Client: The target is an HTH hxlR-type domain-containing protein from Bacteroidota, and the starting design is an 82-residue minibinder. How does it sit?

Target: MLSIKDALEAVEGRWKLLILYSLCSGPKRFSEIGREVAGITDKTLAKELKALQANKLIKRDVYDTSPPTVEYTITKHGRSLNKVLYELWNWGLAHRKEVIGK

Starting design: QLYEVKFEIDENDNDGILRVGDREVRIIEGAPAAREDPEFYKLLKKSNPEAAKEVAKLAYVYDDEEEQKKILKRIAEIVKKQ

Consultant: Binder loop residue E36 lies against target R29 and F30, hydrogen-bonding to the backbone of target F30 and S31 and to S31 itself. Binder P32 also touches F30, I28 rests on target D42, and D13 forms a salt bridge with target K43.

Nearby, binder R35 and Y41 meet target P67, while A56, A59 and Y60, in the binder's second helix, gather around target P68. Binder Y62 lies on target Q53 and R60. These structures and all the outcomes are computed, and none has been checked by experiment.

Client: The first step is A59Y+D63Y. Binder A59 touches target P68 and makes a backbone hydrogen bond to target R60, while D63 only grazes target K50.

Consultant: It ranks far lower than the start, and no reliable bound arrangement emerges. Tyrosine may be too bulky where the helix approaches the target so closely, but the two swaps cannot be separated.

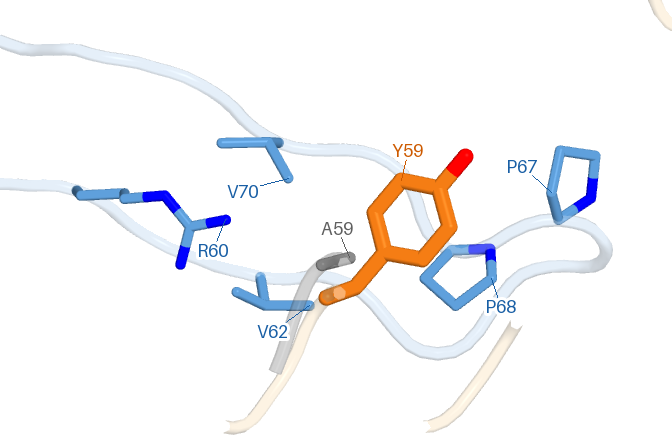
A59Y is shown near target R60, V62, P67, P68 and V70, with the old side chain gray, the new one orange and target residues blue. Only one of the repeated predictions is pictured each time, with dashes for its possible hydrogen bonds; only those that persist from model to model count as bonds in the text.

Client: What about R35L+Y62E? Binder R35 touches target P67 but sits near the like charge of target R60, and Y62 lies on target Q53 and R60.

Consultant: The ranking is about the same, so the start remains the incumbent. L35 touches target P67 and P68, and E62 gains a hydrogen bond to target Q53 and a salt bridge with R60. The chemistry looks complementary, yet brings no clear gain.

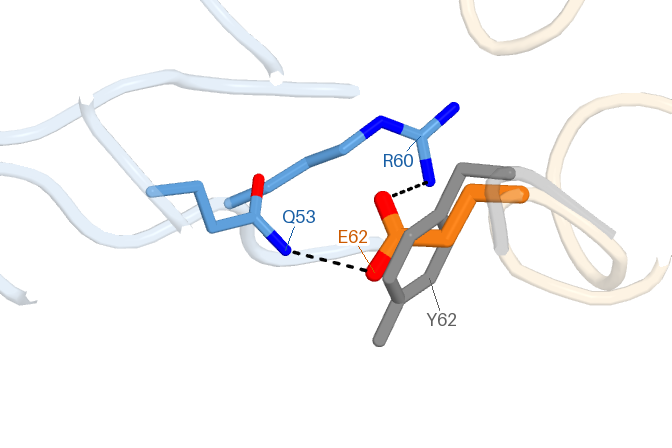
Y62E is shown with target Q53 and R60.

Client: Next is E36R+A56H. Binder E36 holds the hydrogen bonds at target F30 and S31, and A56 touches target P68.

Consultant: Predicted binding is far weaker, with no dependable placement. Arginine cannot accept hydrogen bonds as glutamate does, and histidine may crowd the target's proline. Either could be responsible.

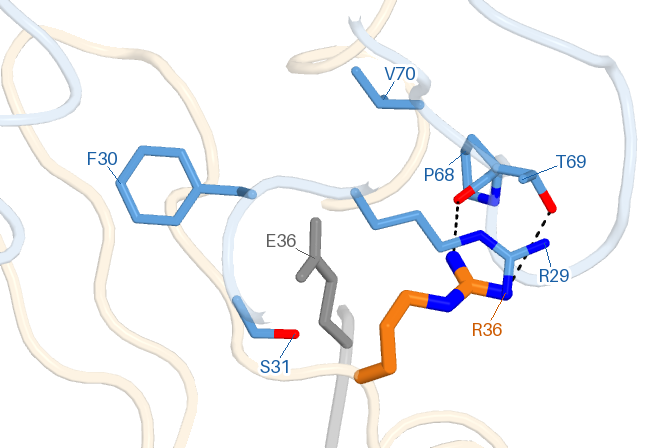
E36R is shown with target R29, F30, S31, P68, T69 and V70.

Client: And A31I+R35L+Y62D? Binder A31 has no steady contact, R35 is on target P67, and Y62 is on target Q53 and R60.

Consultant: This ranks higher and becomes the incumbent. I31 reaches target F30 and A46, L35 keeps P67, and D62 hydrogen-bonds to Q53. Binder E29 also gains a salt bridge with target K43. Covering nonpolar surface and removing a repulsive charge are plausible benefits, though no single swap can take the credit.

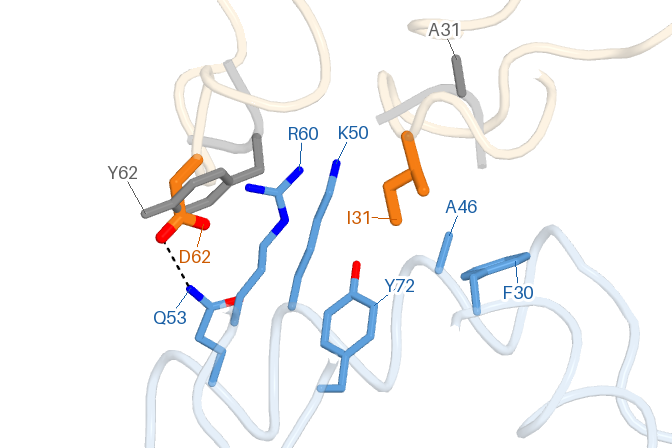
Y62D and A31I are shown with target F30, A46, K50, Q53, R60 and Y72.

Client: Then comes D13N+I28Y+E36R. Binder D13 pairs with target K43, I28 lies on target D42 and K43, and E36 bonds to target F30 and S31.

Consultant: The design ranks far lower. N13 loses its contact, while Y28 keeps the same partners. R36 finds a salt bridge with target D42 but gives up the hydrogen bonds, and binder D15 and E29 lose their bridges to target K43. One new charge pair probably cannot replace that network.

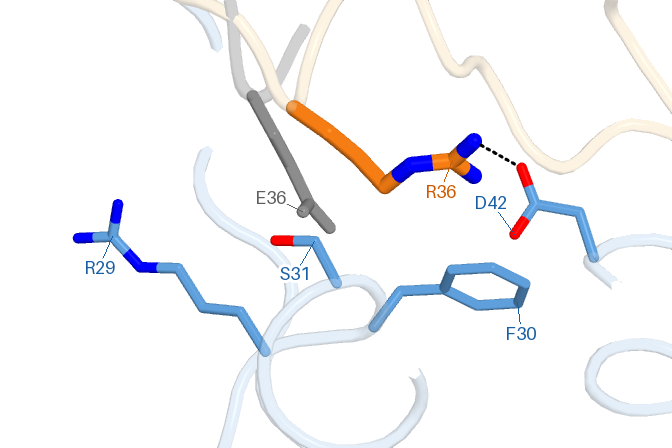
E36R is shown with target R29, F30, S31 and D42.

Client: How does A59P fare alone? The alanine touches target P68, and its backbone bonds to target R60.

Consultant: It comes out level with the incumbent and is not kept. Proline preserves both contacts and adds target V62 and V70. Binder D62 trades its bond to target Q53 for a bridge to R60. The compact ring seems to fit without a clear advantage.

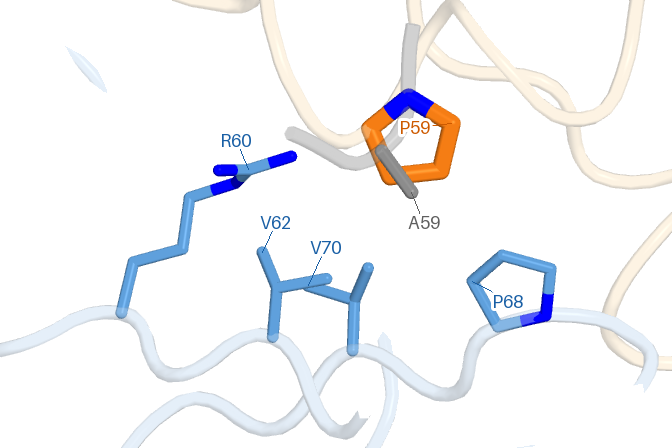
A59P is shown with target R60, V62, P68 and V70.

Client: What of L35Q, replacing the leucine on target P67?

Consultant: Predicted binding is weaker. Glutamine makes no steady contact, whereas both leucine and the original arginine reach P67. Losing that cover on the proline ring is the likely cost.

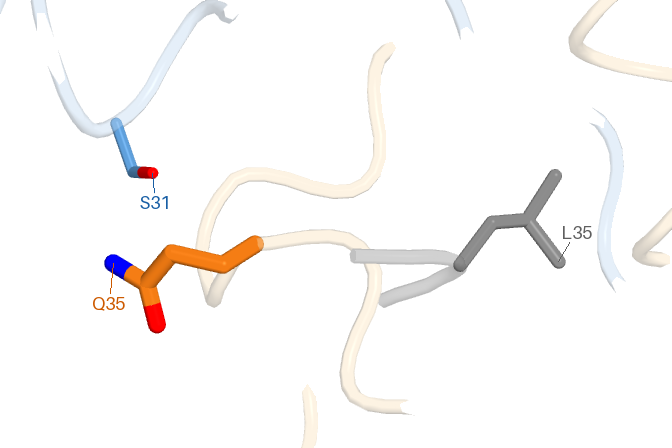
L35Q is shown near target S31, with the old binder laid onto the new pose.

Client: Now E36Y, changing only the glutamate that bonds to target F30 and S31.

Consultant: That ranks far lower. Tyrosine touches target R29 and V70, but the hydrogen bonds vanish, as does binder D13's bridge to target K43. This swap isolates position 36, and suggests that its carboxylate anchors the binder at the start of the target's helix, where backbone NH groups welcome a negative partner.

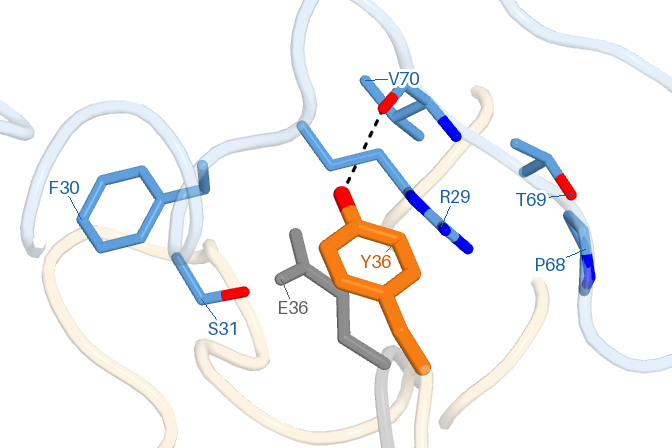
E36Y is shown with target R29, F30, S31, P68, T69 and V70.

Client: And A33L? That binder loop alanine has no steady contact.

Consultant: Predicted binding is stronger, making this the new incumbent. Leucine reaches target F30, and binder L35 extends to target P68. The longer nonpolar side chain probably helps bury the phenylalanine ring alongside binder I31.

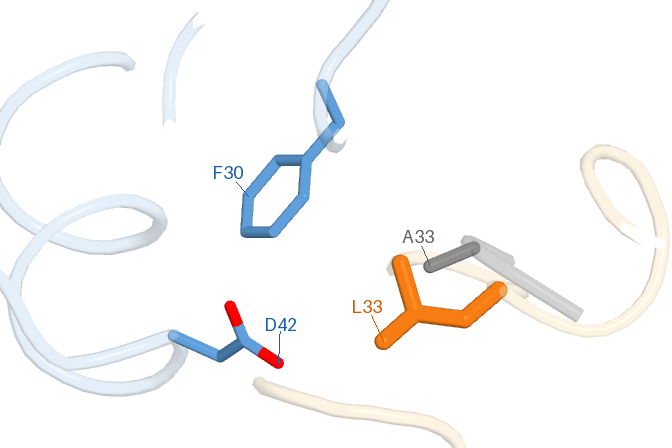
A33L is shown with target F30 and D42.

Client: E39K reverses a charge in the binder's first helix, at a residue with no steady target contact.

Consultant: The ranking hardly moves, and the incumbent stays. Lysine finds no partner either, so this charge seems too far from the target to matter.

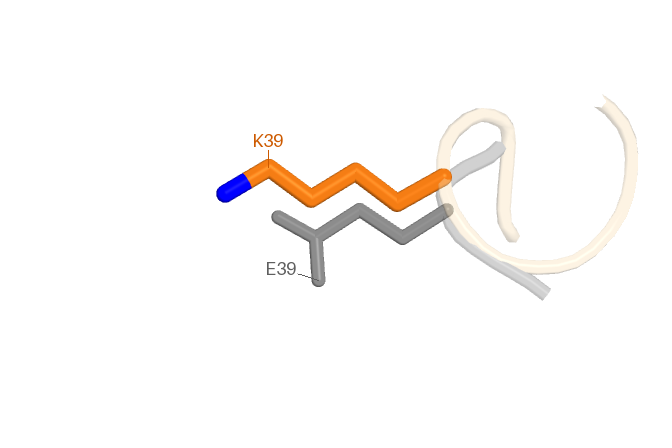
E39K is shown with no target residue close enough to draw.

Client: What happens with L33A+Y60G? Binder L33 covers target F30, while Y60 lies across target V62, D64 and P68 and hydrogen-bonds to D64.

Consultant: Predicted binding is far weaker. A33 lets go of F30, G60 merely brushes target V62, and binder D13 loses target K43. Undoing the leucine presumably explains some of the drop. Glycine also removes a broad aromatic contact and may loosen the helix, though its share is not isolated.

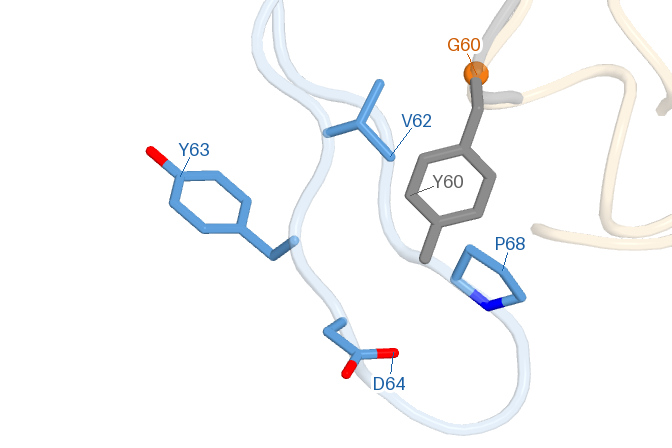
Y60G is shown with target V62, Y63, D64 and P68.

Client: Take I31G+D62Y. Binder I31 touches target F30 and A46, and D62 bonds to target Q53.

Consultant: It ranks about the same and is set aside. G31 scarcely reaches its partners, but binder P32 moves onto target F30 and V70, and Y62 lies on target Q53 and R60. The neighboring proline may compensate, so isoleucine does not look indispensable.

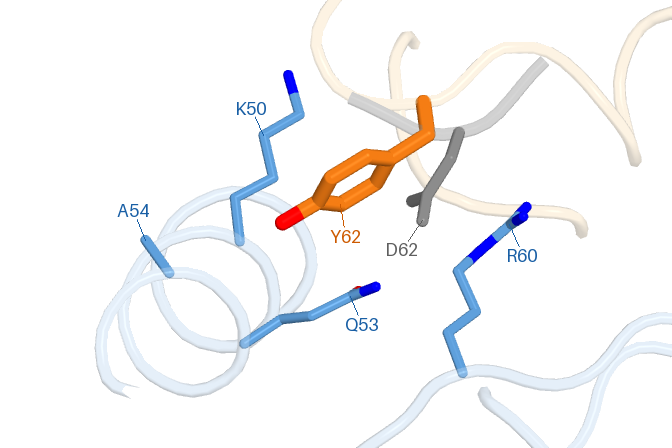
D62Y is shown with target K50, Q53, A54 and R60.

Client: How about V25S+A59P? Binder V25, in the third strand, has no steady contact, and A59 meets target R60 and P68.

Consultant: The pair ranks higher and takes over as incumbent. P59 keeps the backbone bond to target R60 and rests on target V62 and V70, while S25 stays off the interface. Proline alone made no clear difference on an earlier incumbent, so the serine or the changed background may matter. The contacts do not explain the gain.

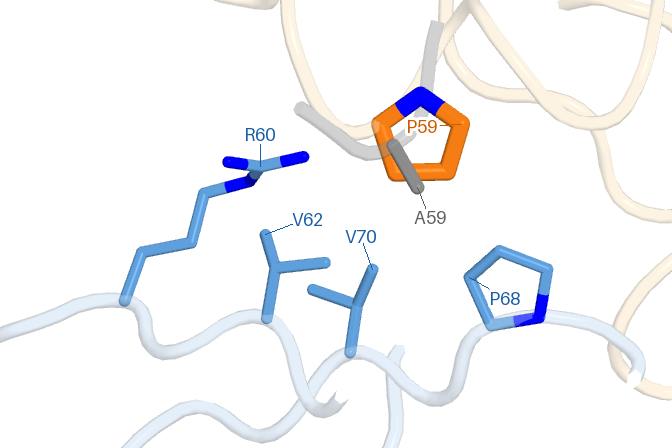
A59P is shown with target R60, V62, P68 and V70.

Client: And D62Y by itself? The binder's aspartate now forms a salt bridge with target R60.

Consultant: Predicted binding is essentially unchanged, so aspartate stays. Tyrosine lies against target K50 and R60. Contact with those long side chains apparently substitutes for the charge pair.

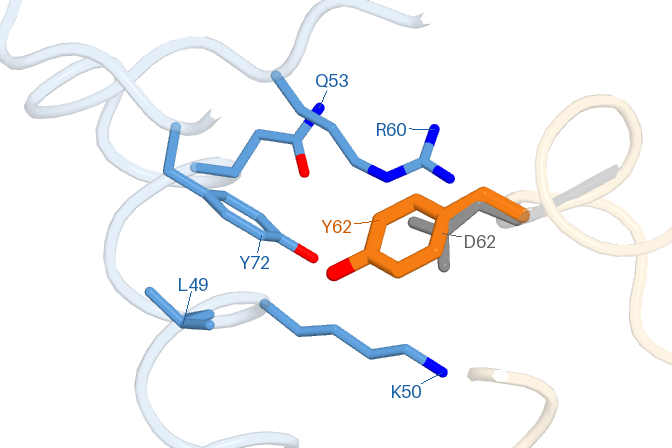
D62Y is shown with target L49, K50, Q53, R60 and Y72.

Client: Consider I31L+P59Y+Y60L. Binder I31 touches target F30 and A46, P59 meets target R60, V62 and V70, and Y60 spans target V62, D64 and P68.

Consultant: This ranks far lower, and no trustworthy complex is predicted. Crowding at binder position 59 is again a suspect, but leucine at 60 also cannot make tyrosine's hydrogen bond, and the effect at 31 is unknown.

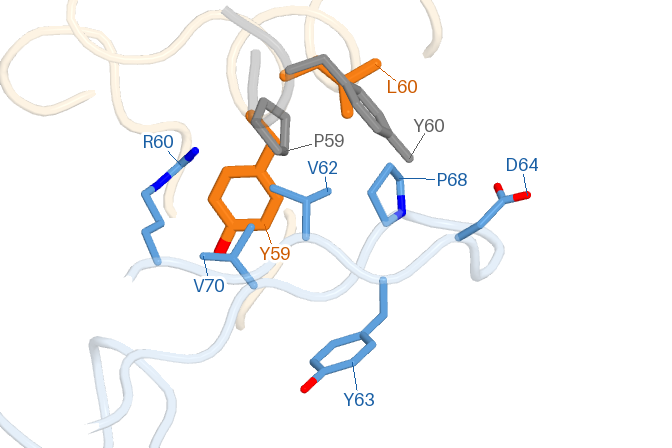
P59Y and Y60L are shown with target R60, V62, Y63, D64, P68 and V70.

Client: What about E29Y+Y41E+P59F? Binder E29 bridges target K43 and K47 and touches A46, Y41 rests on target P67, and P59 sits against target V62 and V70.

Consultant: Predicted binding is far weaker, and the binder's position is uncertain. The swaps remove an acid beside two lysines, put charge next to a proline and add bulk at 59. Any of these could contribute.

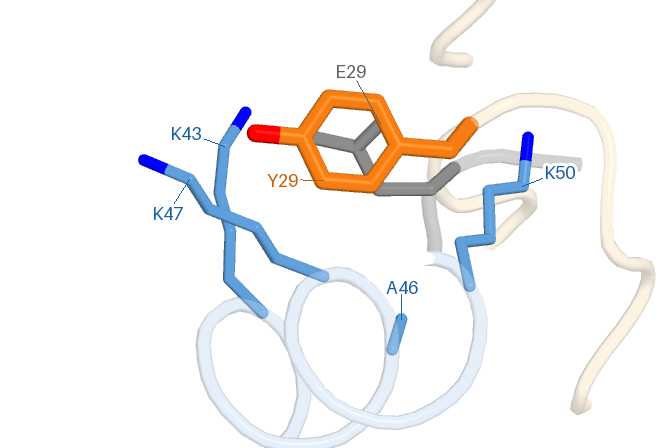
E29Y is shown with target K43, A46, K47 and K50.

Client: Which design is best overall?

Consultant: The one carrying V25S+A31I+A33L+R35L+A59P+Y62D. It ranks far higher than the start, and its interface is confidently predicted.

Final design: QLYEVKFEIDENDNDGILRVGDRESRIIEGIPLALEDPEFYKLLKKSNPEAAKEVAKLPYVDDDEEEQKKILKRIAEIVKKQ

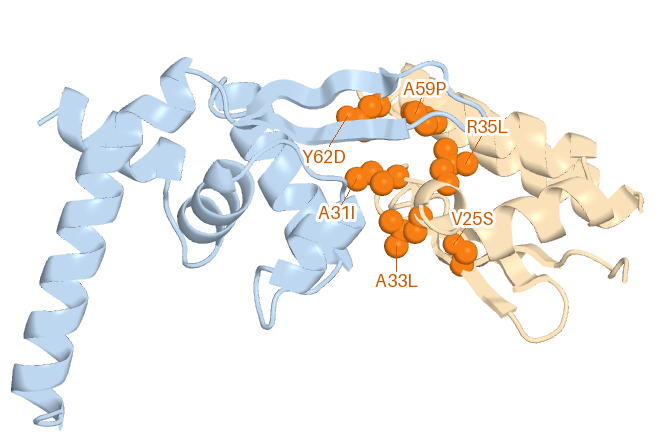
The whole final complex is shown with the target pale blue, the binder pale orange and side chains that differ from the start as orange spheres.

Client: So what does this target want from a binder?

Consultant: The predictions favor glutamate at binder position 36, bonded to target F30 and S31, with leucine at 33 covering F30 and leucine at 35 on target P67. They also support keeping binder Y60 across target V62, D64 and P68, and the acids D13, D15 and E29 facing the target's lysines, though those were never changed alone.

Binder position 59 suits compact alanine or proline. Position 62 accepts an acid or tyrosine, and 31 appears flexible. Avoid replacing E36 or putting glutamine at 35, and be wary of aromatics at 59: every design with one ranks far lower, although each also carries other swaps.